# Side-chain substitutions in a nanobody against the NADH:ubiquinone oxidoreductase 24 kD subunit

The target is the 24 kD subunit of NADH:ubiquinone oxidoreductase from Bacillota, or possibly one domain of it. The site combines a helical surface, neighbouring strands and nearby loops, and offers both charged and hydrophobic side chains.

Target sequence: MLVIQICVGSSCFLRGSREVIETVEKLINHYRLDDVVVLKGSFCMEHCNDGVTLKIGDKTFTGVNRESITGLFEKEVFEQLYGVKNDEPDQHK

Starting nanobody: QVQLQESGGGLVQPGGSLRLSCAASGTDFRLYLMGWYRQAPGKERELVASIYLGGFQLYAESVEGRFTISRDNVKNTLYLQMNSLKPEDTAMYYCRDEDDDSWGQGTQVTVSS

This is the structural model for those sequences.
């Protein structure tokens, strides 16, 4: 089971993280990864940063926002689940 | 406008449990993002937990592992299961609809021996 952890910096970023959270949920459903990927979240005391912090498996990514999340997900999740190291996962099926 | 009514607070000993409820009623409510906040005397109101319509949950570090937020989309009711309660959890607890910026009246939780 691959864990994606979303840390939002403070309560004032709660609504701002919505697009990232919703996009990750949609991607898990779109690629039918519900059985192998779980999304978890917490309020961390990070503030003054743009975007959210994601931990995908053992890797941490900061400053994630609505424009970067889809590419990040498609590269890292498929790499960590299946060992694919290119930018062309089976994303179209 | 959504109307929010909290219930389930009370006096409990340390280590005890309580389950808070927040019933949503009215018209034009969406309930996409709901949260529990708390305010202790002399302190700022702080976010405790949030839940999105799809079920994704967020927790403050101070309550993670002890509190569980949940929702019943059929009853339009938000819950907070509070376990292993500590005196530091003593506060007025408020339900909030984040998308409508609506608050309930609050329910008091007191943890004291």
């Amino acid at each position: 089971m691959l864990v994606i952890q979303i840390c939002v910096g403070s309560s004032c970023f709660l609504r701002g993280s919505r697009e990232v959270i919703e996009t990750v949920e949609k991607l898990i459903n779109h690629y039918r990864l519900d059985d192998v990927v779980v999304l978890k979240g917490s309020f961390c005391m990070e503030h003054c940063n743009d975007g959210v912090t994601l931990k995908i498996g053992d890797k941490t990514f900061t400053g994630v926002n609505r424009e970067s999340i889809t590419g990040l997900f498609e590269k890292e999740v498929f790499e960590q689940l299946y060992g694919v190291k290119n930018d062309e996962p089976d994303q179209h099926k | 406008q959504v109307q929010l009514q909290e219930s389930g607070g009370g006096l409990v000993q340390p280590g005890g449990s309580l389950r808070l409820s927040c019933a949503a009623s009215g018209t034009d409510f969406r309930l996409y993002l709901m949260g529990w906040y708390r305010q202790a005397p002399g302190k700022e109101r702080e976010l405790v937990a949030s839940i999105y319509l799809g079920g994704f949950q967020l927790y403050a570090e101070s309550v993670e592992g002890r509190f569980t937020i949940s929702r019943d989309n059929v009853k339009n009711t938000l819950y907070l299961q509070m376990n292993s309660l500590k005196p530091e959890d003593t506060a007025m607890y408020y339900c909030r609809d984040e998308d409508d910026d609506s608050w309930g009246q609050g329910t008091q939780v007191t943890v004291s021996s």

Residues are numbered sequentially along each chain, without an antibody numbering scheme. Every structure and binding outcome here is a computer prediction, not a measurement. Each round makes substitutions in the binder and is compared with the current lead, initially the starting nanobody.

## Round 1: L58S

Binder L58, in CDR2, rests against target G41, S42 and F43. The predicted call on L58S is much worse, and leucine stays. No reliable pose emerges, but small, polar serine probably cannot cover the surface that leucine buries.

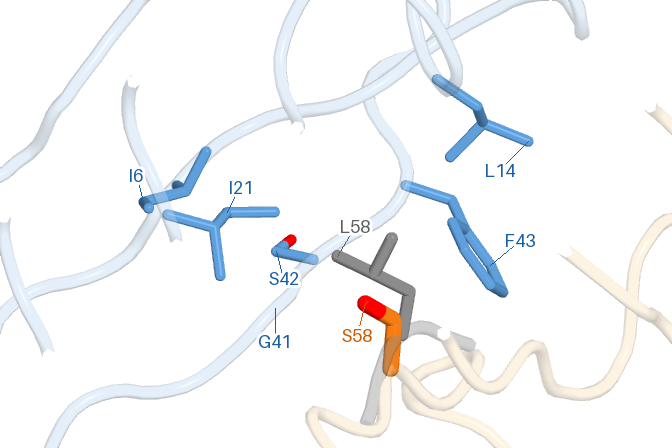
L58S near target G41, S42 and F43, with the old side chain gray, the new one orange and target residues blue. In every panel, a dashed line is a polar contact in that particular model; some don't hold up in repeat predictions, and the text doesn't count them.

## Round 2: Y52G and G55T

In CDR2, Y52 hydrogen-bonds to the backbone of target L14 and packs against R18 and I21, while G55 has no stable contact. Modelled together, Y52G and G55T appear to enhance binding, and both enter the current lead.

The pose shifts. G52 only grazes target E25, but T55 hydrogen-bonds to E25 through its backbone, packs against V38 and hydrogen-bonds to the L39 backbone. Binder Y32 gains contacts with target I21, E22 and E25. Removing the ring may let the loop settle where threonine can anchor it, although neither substitution is tested alone.

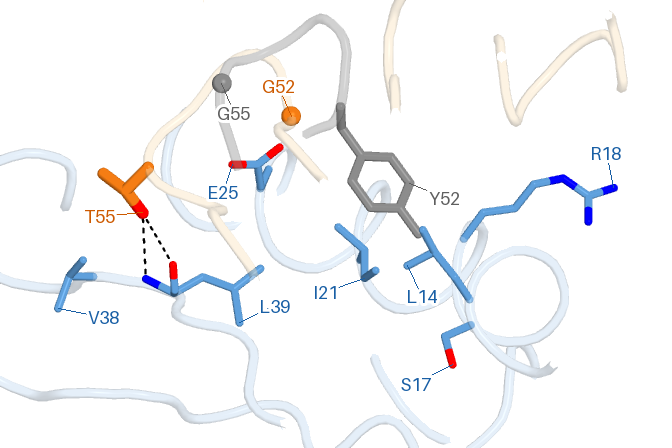
Y52G and G55T with target L14, R18, I21, E25, V38 and L39.

## Round 3: G54V

G54, in CDR2, makes a backbone hydrogen bond to target E25. The G54V variant, modelled in complex with the target, is seemingly a stronger binder and becomes the current lead.

Valine keeps that bond and adds packing against E25. The added burial plausibly outweighs losses elsewhere: binder Y32 gives up its hydrogen bonds to I21 and E25 while gaining contact with K26, and framework L47 leaves target L14.

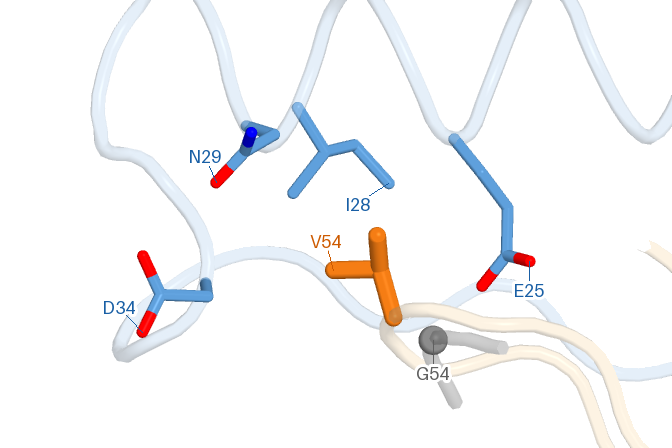
G54V with target E25, I28, N29 and D34.

## Round 4: L53P and D100R

The backbone of CDR2 residue L53 hydrogen-bonds to target E25, whereas D100 in CDR3 has no lasting contact. Predicted binding by the L53P and D100R variant surpasses that of the current lead, so both are carried forward.

Proline, which has no backbone NH, packs against E25 instead, and binder Y32 loses E22 and K26. R100 makes no lasting contact either. Proline may stiffen the loop, or arginine may favor binding through overall charge; the two cannot be separated.

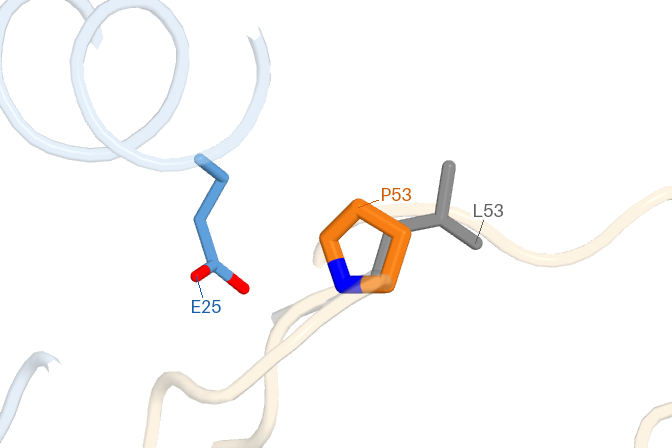
L53P beside target E25.

## Round 5: G52Y and L58I

Binder G52 grazes target E25, and L58 now packs against V8, G41 and F43. The combined G52Y and L58I change is predicted to hurt binding severely and is set aside.

Isoleucine keeps leucine's partners and adds S42. Tyrosine regains L14, R18 and I21 and hydrogen-bonds to S17, but the pose shifts, costing P53 its packing and V54 its backbone bond with E25. The ring may displace the loop from E25, though isoleucine could also contribute.

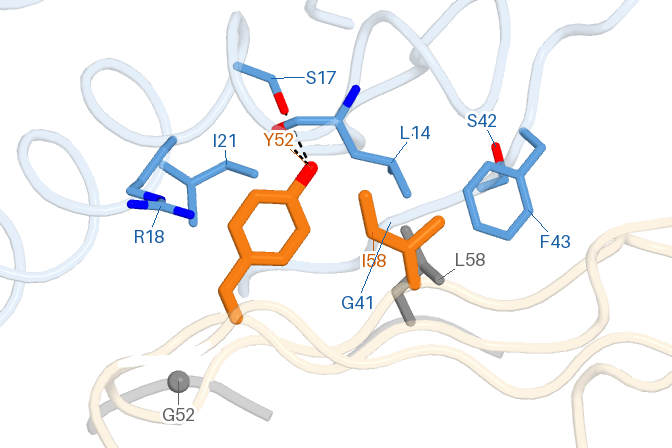
G52Y and L58I with target L14, S17, R18, I21, G41, S42 and F43.

## Round 6: T55F

Binder T55 now hydrogen-bonds to target E25 through both backbone and side chain, bonds to the L39 backbone, and packs against D34 and V38. Given T55F, the binder will likely bind much worse, so threonine stays.

Phenylalanine keeps the backbone bond and lies against E25, I28, N29 and D34, while binder F56 loses its packing on E25. The new packing apparently cannot replace the hydroxyl's hydrogen bonds.

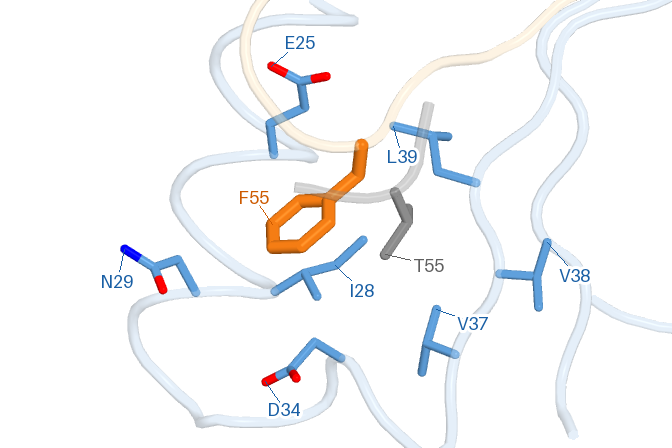
T55F with target E25, I28, N29, D34, V38 and L39.

## Round 7: L33A and R96F

L33 in CDR1 packs against target R18 and I21, and R96 in CDR3 only brushes L14. For L33A with R96F, the computed call is much worse, and neither is kept.

Neither new residue holds a target contact, and binder P53 loses E25, although L58 gains S42. Alanine is probably too short to reach the helix, but R96F may share responsibility.

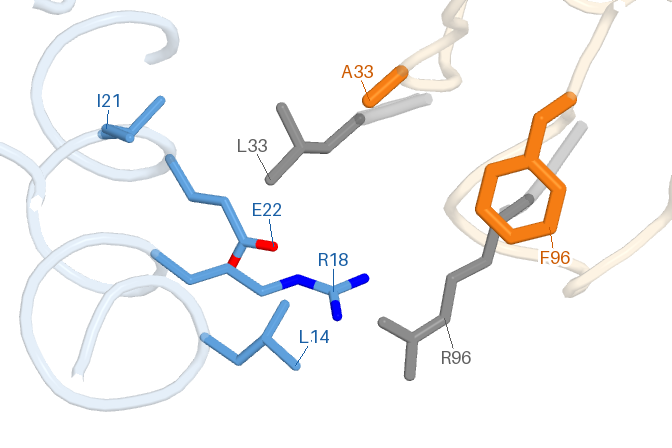
L33A and R96F with target L14, R18, I21 and E22.

## Round 8: L58Q

Binder L58 covers target V8, G41 and F43. What is modelled here is L58Q, and it appears to impair binding, leaving the current lead unchanged.

Glutamine retains only G41. As with serine, a polar side chain seems poorly matched to this hydrophobic patch.

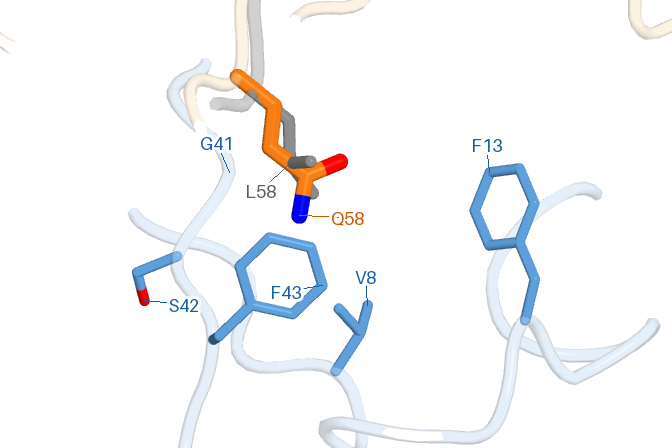
L58Q with target V8, G41 and F43.

## Round 9: T55V and Q57T

Binder T55 bonds to target E25 and L39, while Q57, also in CDR2, pairs backbone to backbone with L39 and G41. The modelled variant carrying T55V and Q57T is seemingly a far weaker binder and is not adopted.

T57 preserves the pairing. V55 keeps the backbone bond to E25 and touches I28 and D34, but loses V38 and the side-chain hydrogen bonds, making it the likelier cause.

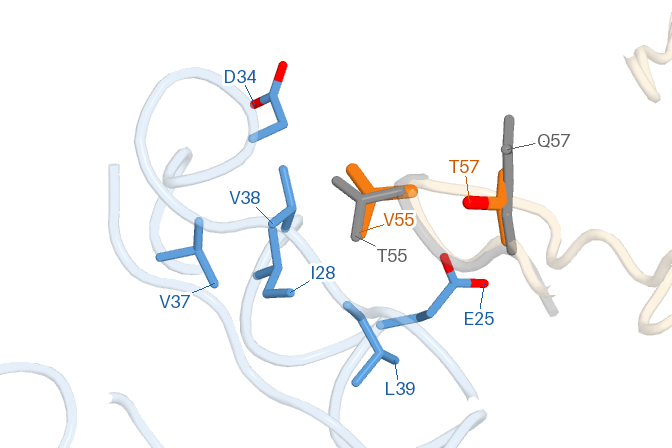
T55V and Q57T with target E25, I28, D34, V38 and L39.

## Round 10: T55V

T55V alone puts a methyl group in place of the hydroxyl that bonds to target E25 and L39. Predicted binding trails that of the current lead by a wide margin, and threonine remains.

V55 makes the same contacts as in the previous round, and binder L33 loses R18. Since valine nearly matches threonine in shape, the result points to the hydroxyl itself. It also shows that Q57T is not needed to explain the previous loss.

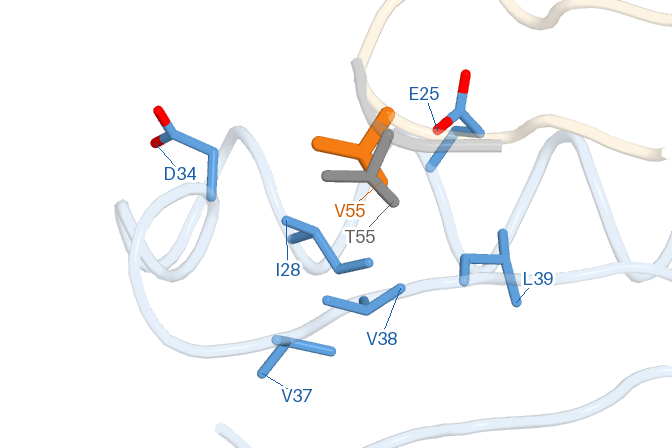
T55V with target E25, I28, D34, V38 and L39.

## Round 11: E98D

E98 in CDR3 makes only glancing contact with target L14 and R18. The E98D change is predicted to be about neutral for binding and is not carried forward.

Aspartate keeps the charge and still skims R18. Side-chain length probably matters little this far toward the interface edge.

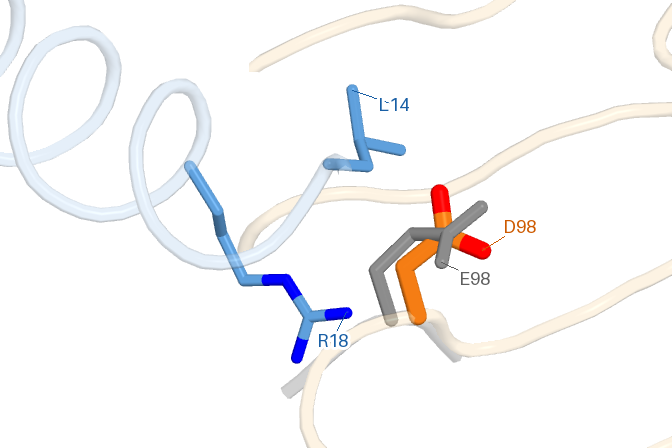
E98D with target L14 and R18.

## Round 12: G52S and Y59N

In CDR2, G52 lies just within reach of target E25, and Y59 has no persistent contact in this pose. With G52S and Y59N, the binder is expected to bind far worse, so both are dropped.

The model finds no dependable pose, and contacts cannot explain the result. Even serine might crowd position 52, or Y59 might support the binder's own structure.

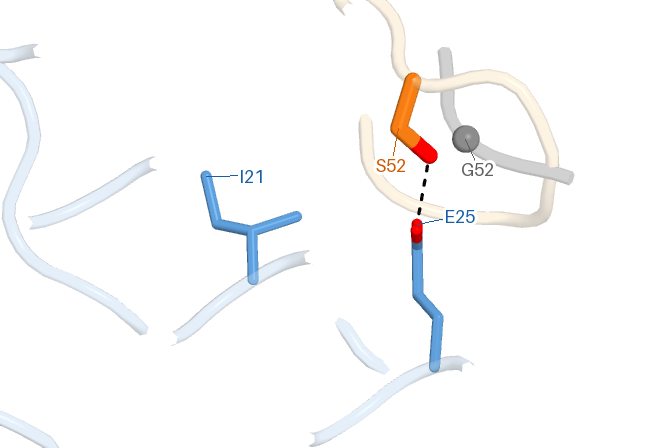
G52S with target I21 and E25.

## Round 13: T55A and F56I

Next to T55 and its hydrogen bonds, CDR2 residue F56 packs against target I21, E25, L39, K40 and G41, and its backbone bonds to E25. The predicted call on T55A with F56I is much worse, and the current lead stands.

The complex cannot be placed with confidence. Losing the hydroxyl and the aromatic ring together plausibly removes the core of the interface.

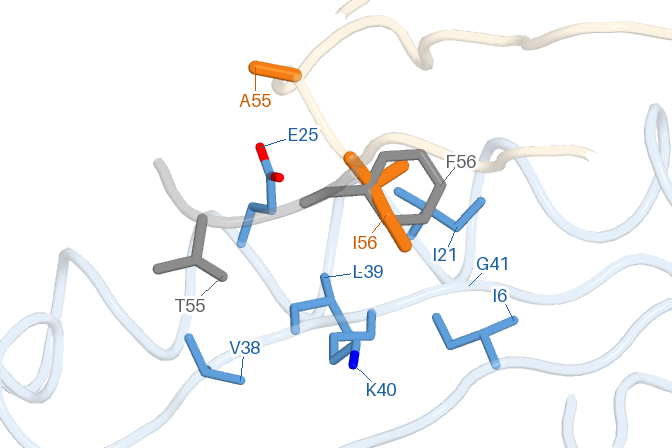
T55A and F56I with target I21, E25, V38, L39, K40 and G41.

## Round 14: P53R and T55Y

Binder P53 packs against target E25, and T55 links E25 to the L39 backbone. When P53R and T55Y are modelled, they appear to weaken binding, and neither is retained.

Both new residues bond to E25 through their backbones, but arginine forms no salt bridge. Tyrosine packs against E25, I28, N29, D34 and L39, its distant hydroxyl apparently unable to replace threonine's. Binder V54 and F56 lose their packing on E25, while L58 gains S42. Why the predicted loss is milder than with T55F is unclear.

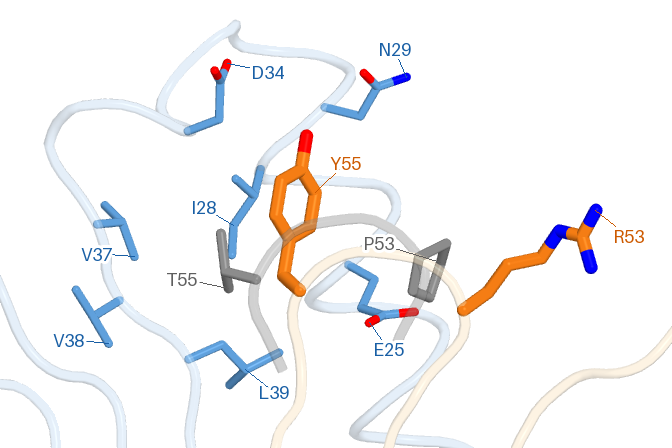
P53R and T55Y with target E25, I28, N29, D34 and L39.

## Round 15: T55R and F56S

Binder T55 bonds to target E25 and L39, and F56 spans the surface from I21 to G41. In the model, the variant with T55R and F56S looks a much weaker binder and is discarded.

No credible pose results. Arginine could in principle pair with E25 or D34, but probably cannot mimic a short hydroxyl side chain, and serine offers little of the ring's packing.

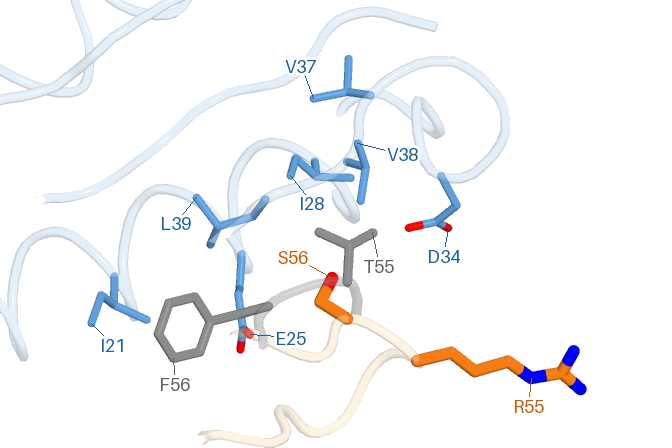
T55R and F56S with target I21, E25, D34, V38 and L39.

## Round 16: T55M

Besides its hydrogen bonds, binder T55 packs against target D34 and V38. Computed binding by the T55M variant falls far below that of the current lead, which is kept.

Methionine holds the backbone bond to E25 and contacts I28, D34, V38 and L39. Even this flexible, broad packing seems unable to compensate for the missing hydroxyl.

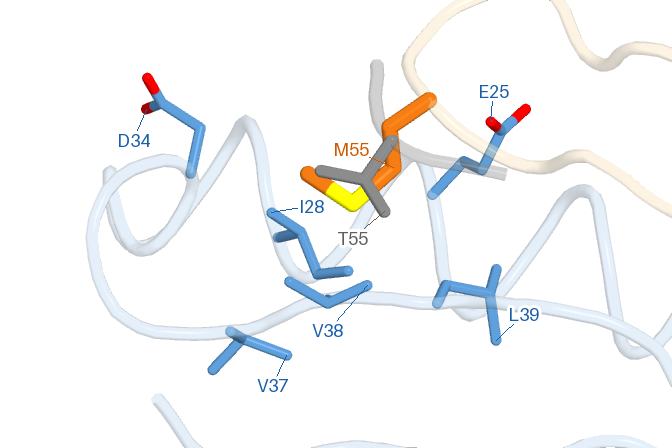
T55M with target E25, I28, D34, V38 and L39.

## Round 17: T55G and F56W

Binder T55 and F56 both engage target E25 and L39. The T55G and F56W change is predicted to hurt binding greatly and is not taken up.

The pose is too uncertain to interpret. Glycine lacks the hydroxyl and tryptophan may be too large, but this pairing cannot show how tryptophan would fare alone.

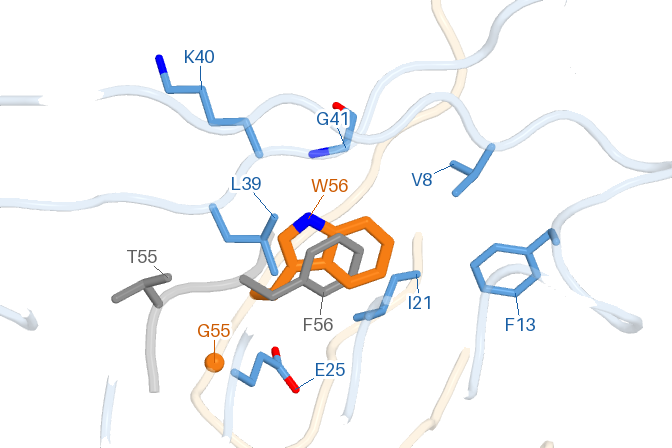
T55G and F56W with target I21, E25, L39, K40 and G41.

## Round 18: L33M and G52D

Binder L33 lies against target R18 and I21, and G52 sits near E25. If given L33M and G52D, the binder will likely bind far worse, so neither is adopted.

Methionine keeps R18 and trades I21 for L14, while aspartate brings a negative charge close to E25. Binder P53 loses its packing on E25, V54 its backbone bond and T55 its contact with D34, though L58 gains S42. Repulsion and crowding at position 52 are plausible causes, but L33M is not tested separately.

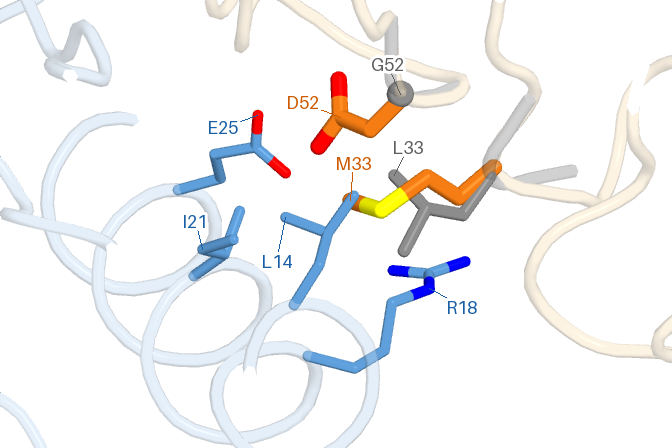
L33M and G52D with target L14, R18, I21 and E25, the old binder laid onto the new pose.

## Round 19: F56M

The ring of binder F56 sits between helical I21 and E25 and strand residues L39 to G41 of the target. For F56M alone, the predicted call is much worse, and phenylalanine stays.

No trustworthy pose is obtained. Methionine is also hydrophobic, which suggests that phenylalanine's particular size and flat shape matter.

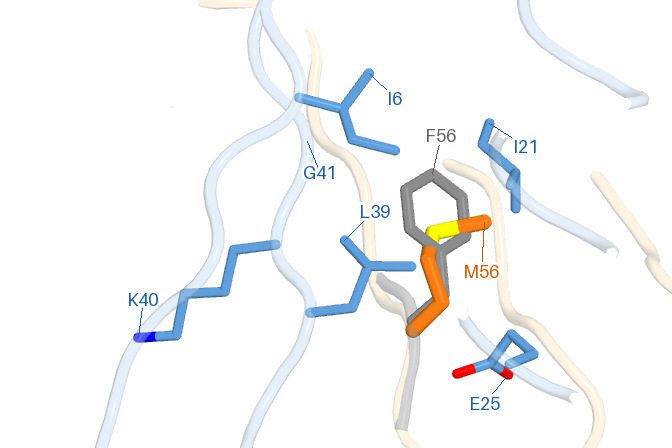
F56M with target I21, E25, L39, K40 and G41.

## The resulting design

The best design is the lead from round 4, carrying Y52G, L53P, G54V, G55T and D100R. It is predicted to bind far better than the starting nanobody, with moderate confidence in the modelled interface.

Final sequence: QVQLQESGGGLVQPGGSLRLSCAASGTDFRLYLMGWYRQAPGKERELVASIGPVTFQLYAESVEGRFTISRDNVKNTLYLQMNSLKPEDTAMYYCRDEDRDSWGQGTQVTVSS

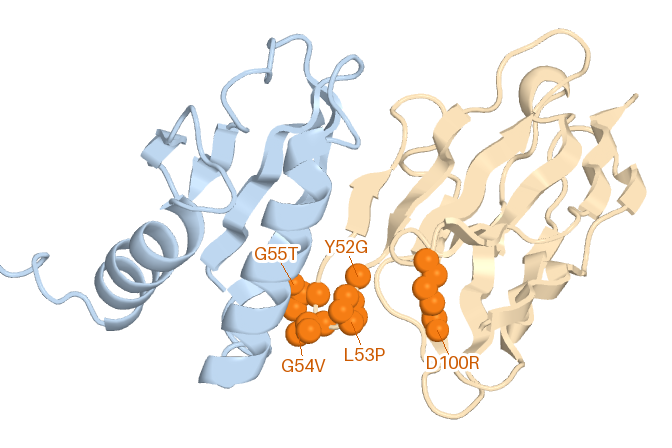
The final complex, with the target pale blue, the binder pale orange and side chains that differ from the start as orange spheres.

## What the target asks of a binder

The predictions favor a CDR2 loop that gathers around target E25 and pairs with the strand at L39 and G41. Binder position 55 calls for threonine, whose hydroxyl links E25 to the L39 backbone. Position 56 favors phenylalanine between helix and strand, and position 58 favors leucine over V8, G41 and F43. Valine at 54 adds packing on E25 and N29, while position 57 contributes through its backbone.

Glycine at 52, proline at 53 and leucine at 33 are also favored, although their evidence comes only from paired substitutions. Around this core, framework L47 and A60 touch target F43, and binder D99 forms a salt bridge with R18 despite lying near E22. Position 98 tolerates either acidic residue, and the contribution of R100 is unresolved.

The predictions argue against exchanging the hydroxyl at 55 for hydrophobic bulk, replacing the ring at 56, making 58 polar, or placing bulk or negative charge at 52. Extra contacts elsewhere do not appear to make up for disturbing the hydrogen bonds around E25.